Substitutions in a minibinder against peptide chain release factor 1

The target is peptide chain release factor 1 from Flavobacteriales, possibly a single domain of it: MSEALDPRIAKLKERIDAWKSKVEGFEKEYSSNEADAVYGRFDRVENMKKNVARLEEYFNEIQGKAGAEYIQISNQMEAYFISLDISEHKLPLNVLQQDPKGA

The starting binder has 91 residues: SEEEEEEEEKVDIIPQRLKAIVQKHAHALNNYKNSKKPSKALKKVKKLIKKIIKLLKKKKKKKKVKKLEKAIEKLIEAAEELEEEEAEEAQ

This is the structural model for those sequences.
């Protein structure tokens, strides 16, 4: 099983791992700066970590799924990927935090 | 059934359509709060994106699929209005 992943599953794993690494980098970058606290970057990074954790949970759930069930979980995962994209675009901005959980 | 098949097909492409709109308008959406008077279309686009993301994150039920379809149709219309406004401002 783990030695020979379906190409679709391998791609999802690659995307999740890339985001996990990127968010860990954001956590280090935005760890102590007073401006980061004012602009809500700490909370946004924490929310991004939760989104990555949800993607990992869905990755486990999607194993062995097919047809409509696969599509259902895949669409849920894509929503989290989109939330991460939005959060990344907002993260370096000097804008008061609106709703980091909503992306 | 024919209705169920149609709903499943539309749901399959919704994340791709949502992603494209988010990417195309990322700059305006990110600067929304700094805008002194964000347009009606931009407000609508932002609101619908949040709604669609929330709907996609939940397991589908027949009622939520219909809400999702309606929301994406409204988002496409609002995005077209936003593009028209941006084109007029560029002139």
């Amino acid at each position: 099983m783990s030695e020979a992943l379906d190409p679709r599953i391998a791609k999802l794993k690659e995307r999740i791992d890339a985001w996990k690494s990127k968010v860990e980098g954001f956590e280090k970058e935005y760890s102590s700066n007073e401006a980061d606290a004012v602009y809500g970057r700490f909370d946004r990074v924490e929310n991004m970590k939760k989104n990555v954790a949800r993607l990992e949970e869905y990755f486990n759930e999607i194993q062995g799924k097919a047809g409509a069930e696969y599509i259902q979980i895949s669409n849920q995962m894509e929503a989290y990927f989109i939330s991460l994209d939005i959060s990344e675009h907002k993260l370096p901005l000097n804008v008061l935090q609106q709703d980091p959980k909503g992306a | 059934s024919e209705e169920e098949e149609e709903e499943e097909e539309k749901v399959d492409i919704i994340p791709q359509r949502l992603k494209a709109i988010v990417q195309k308008h990322a700059h305006a959406l990110n600067n929304y709060k700094n805008s002194k008077k964000p347009s009606k279309a931009l407000k609508k686009v932002k609101k619908l994106i949040k709604k669609i993301i929330k709907l996609l994150k939940k397991k589908k039920k027949k009622k939520k699929v219909k809400k999702l379809e309606k929301a994406i149709e409204k988002l496409i219309e609002a995005a077209e209005e936003l593009e028209e406004e941006e084109a007029e401002e560029a002139q």

The site is mostly helical. The binder's first helix runs past target N75, E78, I82, I86 and H89, while its second helix and the following loop meet target Q72, Q76, A79, Y80 and I82. All structures and outcomes here come from computation, not measurement. Every substitution is in the binder, and each design is compared with the parent, the best design up to that point.

1. What does D12Y/I53L do to the starting binder? The predicted effect is positive. In helix 2, I53 rests against target I82, whereas L53 also reaches target A79, so leucine may fit this nonpolar patch better. Y12, in helix 1, only grazes the target, as D12 does. Elsewhere, binder N30 gains a hydrogen bond to the backbone of target H89, and binder K60 loses one to target Q72. Neither substitution is tested alone, and both carry forward.

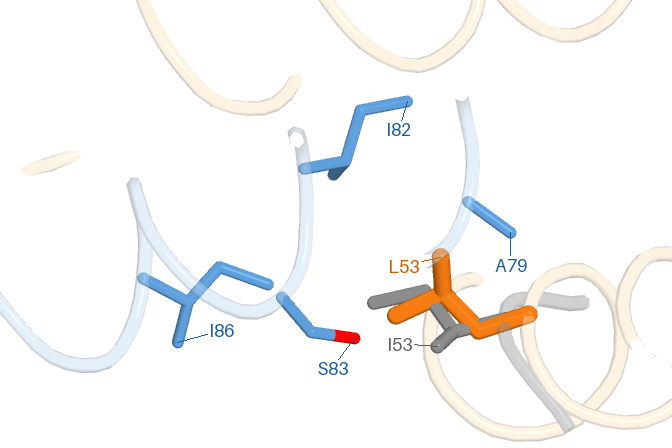
I53L beside target A79, I82, S83 and I86, with the old side chain gray, the new one orange and target residues blue. Only one of the repeated predictions is pictured each time, with dashes for its possible hydrogen bonds; the text goes by what most predictions agree on, which may be fewer bonds.

2. How does E4I/L18I/K57R/K59H compare with this new parent? It is strongly disfavored by the calculation. No reliable binding arrangement emerges, so only the parent's contacts offer clues. There, L18 lies against target I82, K57 at the end of helix 2 touches target Q76, A79, Y80 and S83, and loop residue K59 forms a salt bridge with target E61. Even conservative exchanges alter shape and reach, but the cause cannot be singled out. The parent stays.

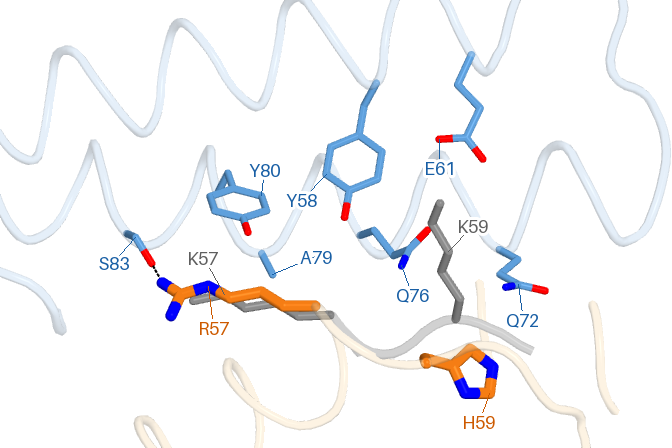
K57R and K59H with target E61, Q76, A79, Y80 and S83.

3. What follows from E5D/K19L/A26G/K60A? Predicted affinity is much lower, and the binder cannot be placed with confidence. In the parent, helix 1 sets K19 against target I82, near the like-charged target R15, and A26 against target H89. Leucine removes that possible repulsion, but glycine gives up a side chain and tends to loosen a helix. E5 and K60 have only faint contacts to lose. The set is dropped.

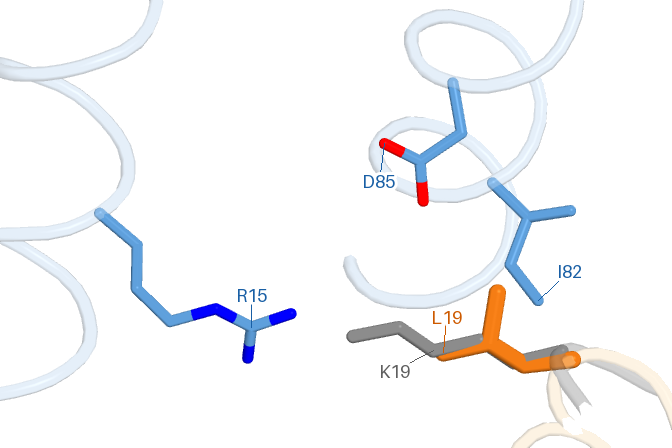
K19L overlaid on the parent's pose, near target R15, I82 and D85.

4. Does E9I/P15Q/K57N/K59V help or hurt? It is expected to hurt badly, leaving no dependable model of the complex. The parent's E9 leans on target I71, and its P15 sits against target N75 and E78. Glutamine brings a longer, polar group into that space, asparagine shortens the reach of position 57, and valine cannot form the salt bridge from position 59. Any of these could contribute, and none is kept.

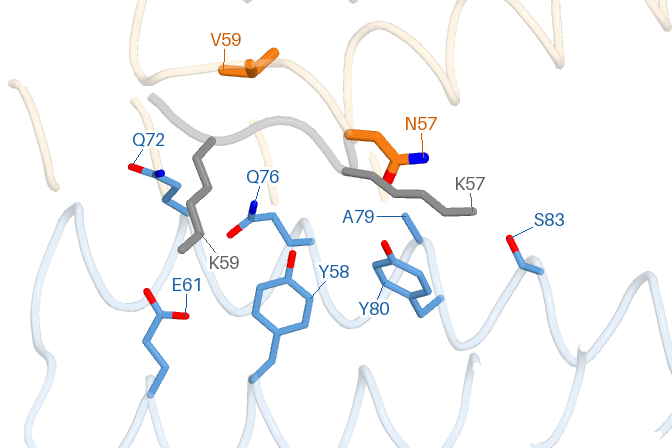
K57N and K59V on the parent's pose, with target E61, Q76, A79 and Y80.

5. What happens with E8K/L56K/K59E/K60R? The calculation strongly disfavors it and settles on no clear pose. L56K puts a charge where helix 2 covers the methyl group of target A79, and K59E turns an attraction to target E61 into a potential repulsion. E8K also reverses a charge beside target I71. These are plausible costs, though untested separately, and the parent remains.

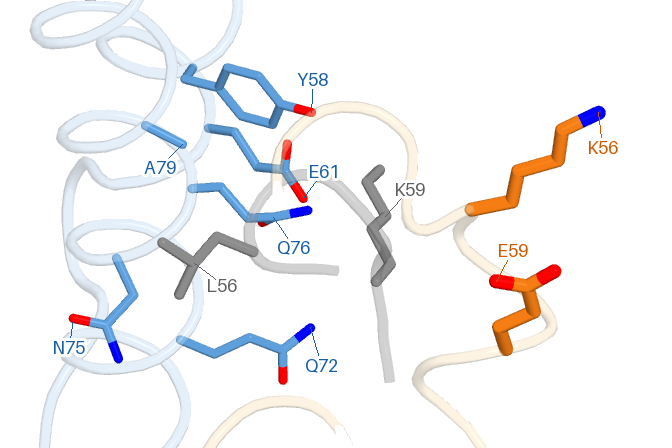
L56K and K59E on the parent's pose, with target E61, Q76 and A79.

6. Where does Y12R/K19D/Q23R/K59F stand? Its predicted effect is strongly negative, and its placement is unresolved. Aspartate at 19 might seem a good partner for target R15, but it lacks the long hydrocarbon stem that lysine can lay against target I82. F59 removes the charge facing target E61, while Y12 and Q23 have little or no contact to lose. Nothing carries forward.

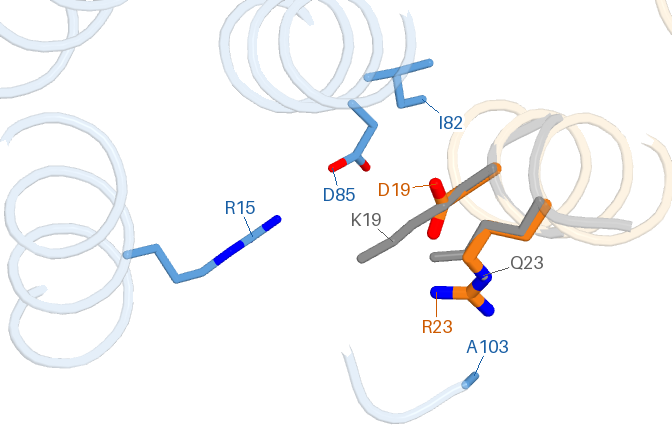
K19D and Q23R on the parent's pose, near target R15, I82 and D85.

7. How does the binder respond to E8L/P15Y/K19V/K57I? The set is expected to reduce affinity sharply, again with no trustworthy pose. All the new side chains are largely hydrophobic, yet the surface they would face includes polar target N75, Q76 and E78. Tyrosine may also be too bulky for the place proline occupies. The set is discarded.

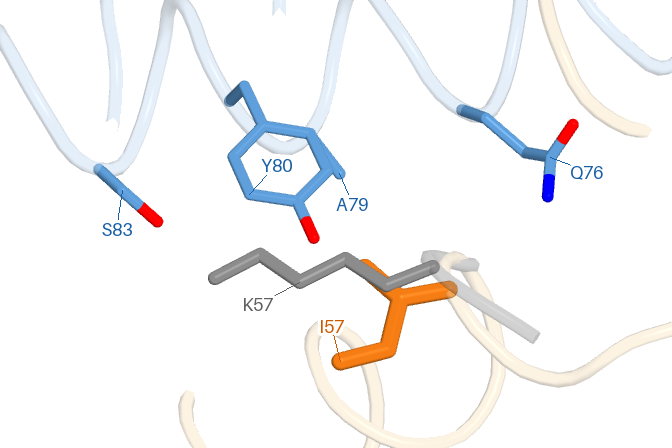
K57I on the parent's pose, with target Q76, A79, Y80 and S83.

8. What comes of V11T/P15V/K57V/K60A? This design is expected to enhance affinity. T11 sits more firmly against target N75 than V11 does. V15 keeps proline's contacts with target N75 and E78 while restoring a backbone NH, which may steady helix 1. V57 retains the backbone hydrogen bond with target Q76 and the contact with target Y80, but gives up target A79 and S83. A60, like K60, only brushes target Q72. Meanwhile, binder E8 gains hydrogen bonds to target N75, and binder K19 a salt bridge to target E78. The credit cannot be divided, and all the substitutions enter the parent.

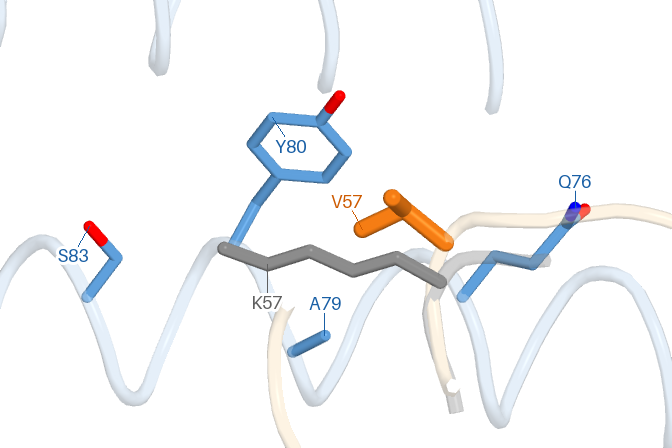
K57V beside target Q76, A79, Y80 and S83.

9. What is the effect of K66E/E88A? Predicted affinity is essentially unchanged. Both positions lie in helix 3 and have no lasting contact with the target before or after, which probably explains why even a charge reversal is tolerated. The parent is retained.

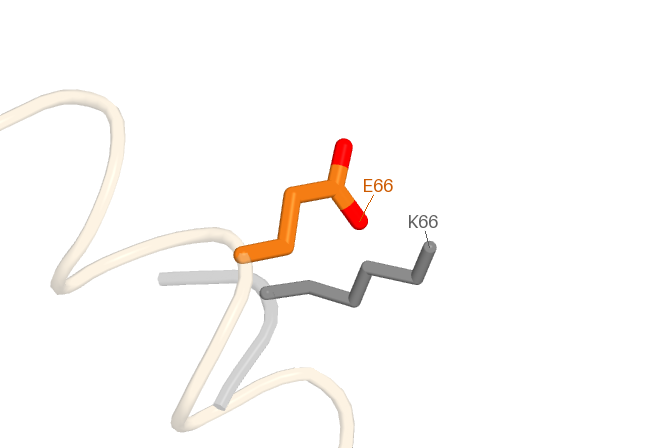
K66E, with no target residue close enough to be drawn.

10. How does E5D/V22I/K59L/A60S fare? The predicted effect is negative by a wide margin, and the binder shifts. D5 trades packing against target A68 for a hydrogen bond to its backbone. V22 rests on target I86, but the larger I22 only skims target I82 and I86. L59 loses the salt bridge, and S60 leaves the target. Binder V15 and L18 also lose their hold on target N75 and I82, suggesting that helix 1 is poorly seated. The design is set aside.

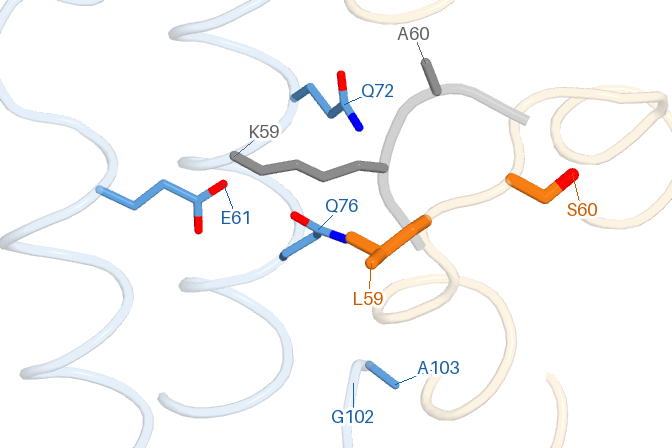
K59L and A60S near target E61, Q72 and Q76.

11. What does E5L/E8A/K24R/K61D bring? It is favored by the calculation. Early in helix 1, L5 takes over the contact with target A68. A8 keeps target I71 and the backbone hydrogen bond with target N75, while losing glutamate's other hydrogen bond and its contact with target Q72. Nonpolar side chains plausibly suit target A68 and I71 better than acids do, though R24 and D61, both out of contact, could also contribute. Binder K59 loses its salt bridge with target E61, so that pairing appears dispensable. This becomes the parent.

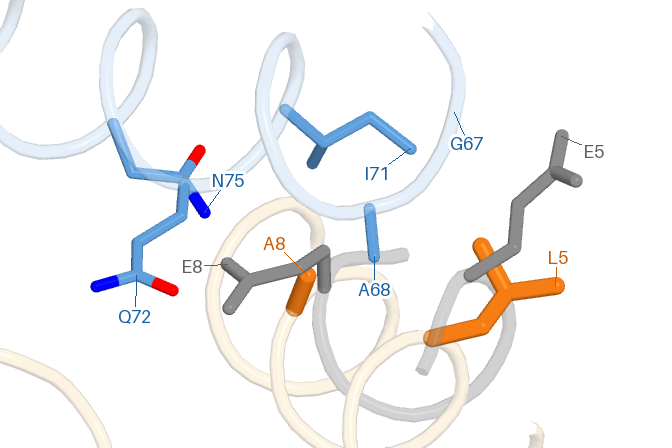
E8A and E5L with target A68, I71, Q72 and N75.

12. What results from E4Q/N30E/L56K/V57I? Predicted affinity is far lower. The binder moves, and none of the new residues holds a steady contact. Gone are N30's contact with target H89, L56's with target A79, and V57's with target Q76 and Y80, and binder V15 parts from target N75. L56K and isoleucine at 57 each recur from an earlier disfavored design, which makes them suspects without proving either responsible. The parent stands.

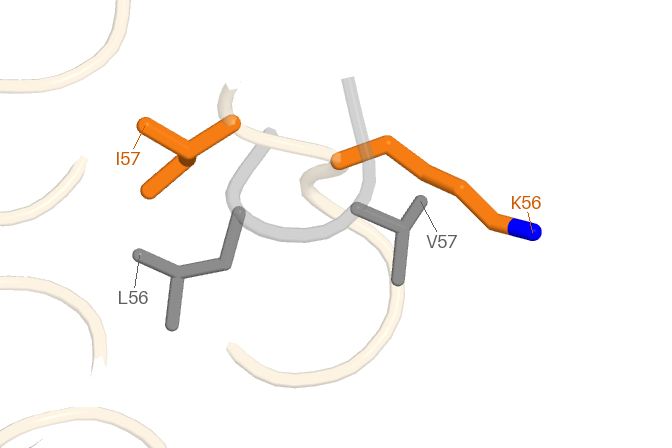
V57I and L56K, with the parent laid onto the new pose and no target residue near enough to draw.

13. How does E7L/E9L compare? The predicted effect is about neutral. In helix 1, L9 lies more closely against target I71 than E9 does, while position 7 stays out of contact. The added hydrophobic contact brings no evident gain, and the pair is not adopted.

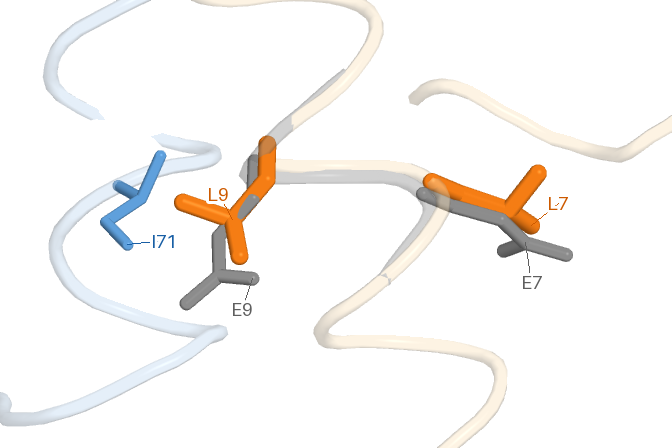
E9L and E7L with target I71.

14. What about L5N/T11H/L18K/V57A? It is expected to hurt severely, and no convincing pose is found. N5 and K18 put polar or charged groups where the parent's leucines meet target A68 and I82. H11 adds a ring beside target N75, and A57 offers less surface to target Y80. The loss may be cumulative, and the parent is kept.

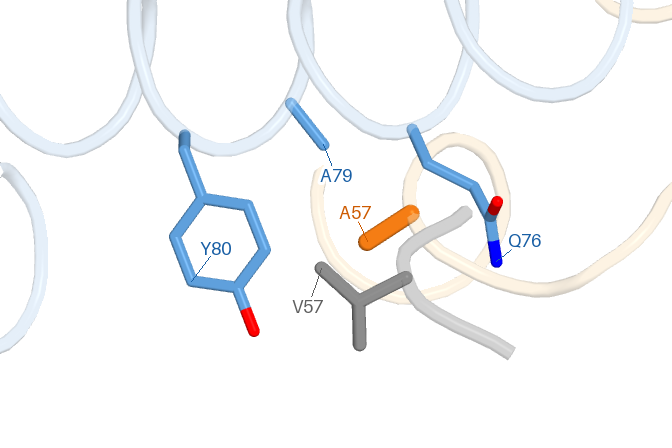
V57A on the parent's pose, with target Q76, A79 and Y80.

15. Which way does L5E/T11A/Y12D/K58L move the prediction? It is expected to reduce affinity. E5 and A11 barely reach target A68 and N75, where L5 and T11 sit snugly, and D12 remains as peripheral as Y12. Loop residue L58 gains a backbone hydrogen bond with target Q72, which apparently does not offset the looser contact along helix 1. The design is not taken up.

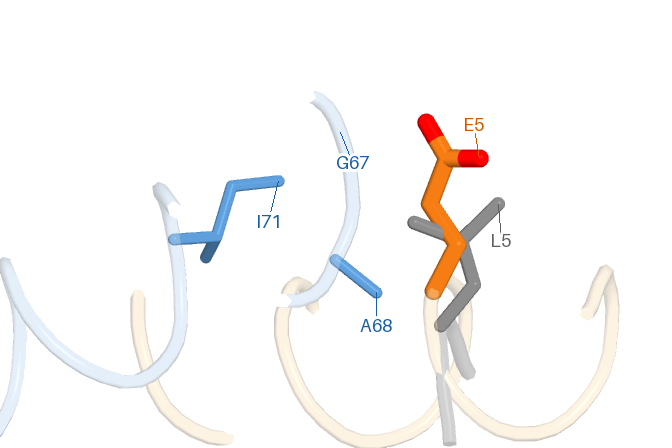
L5E beside target G67, A68 and I71.

16. What does A8M/K50R/K54M/K58L do? The calculation disfavors it heavily. M8 adds target A68 and Q72 to alanine's contacts, but the binder shifts. R50 stays clear of the target, M54 loses a faint touch on target A103, and L58 brushes target Q76 as K58 does. The contacts alone do not explain the drop, although methionine's bulk may displace helix 1. The parent is unchanged.

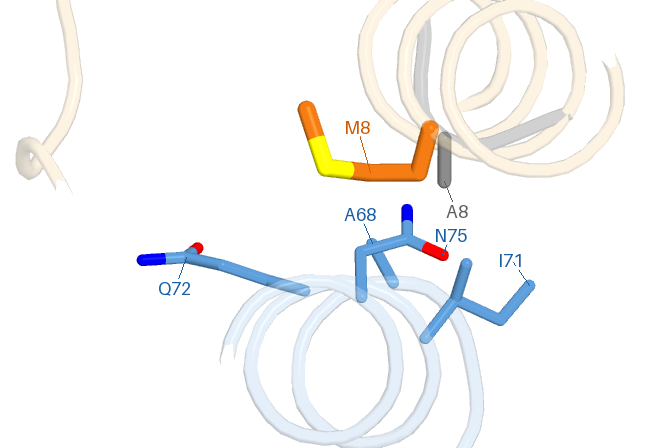
A8M with target A68, I71, Q72 and N75, the parent laid onto the new pose.

The best design overall is design 11, which also carries the substitutions of designs 1 and 8. Its predicted affinity is far higher than the starting binder's, and its interface is modelled with confidence.

Its sequence is: SEEELEEAEKTYIIVQRLKAIVQRHAHALNNYKNSKKPSKALKKVKKLIKKILKLLVKKADKKKVKKLEKAIEKLIEAAEELEEEEAEEAQ

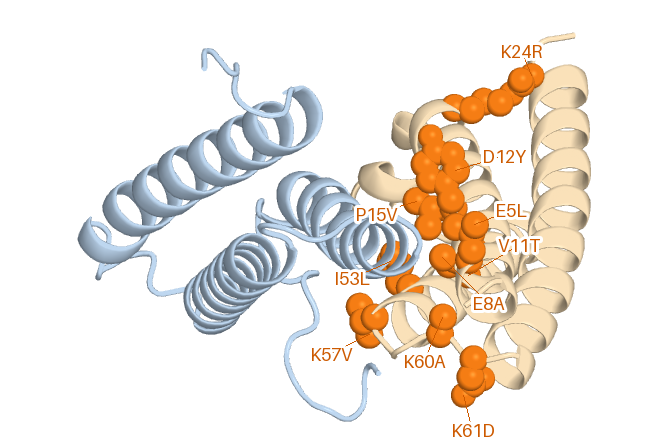
The final complex, with the target pale blue, the binder pale orange and side chains that differ from the start as orange spheres.

The predictions favor a closely fitted, mostly nonpolar face on two binder helices. In helix 1, that means leucine at 5 against target A68, a small residue at 8 beside target I71, and compact threonine and valine at 11 and 15 around target N75. Further along, L18, V22 and N30 meet target I82, I86 and H89, and K19 supplies a positive charge for target E78. In helix 2, leucines at 53 and 56 cover target A79, with L53 also reaching target I82, and valine at 57 meets target Y80 while hydrogen bonding through the backbone with target Q76.

The calculations disfavor designs with lysine at 18 or 56, replacements for K19, long or bulky substitutes at 8, 11 or 15, or either isoleucine or alanine in place of V57. These cautions are inferences, since every substitution comes in a group. The changes tried in helix 3 and at positions 7 and 9 make little predicted difference, and throughout, keeping both helices seated appears to matter more than adding contacts.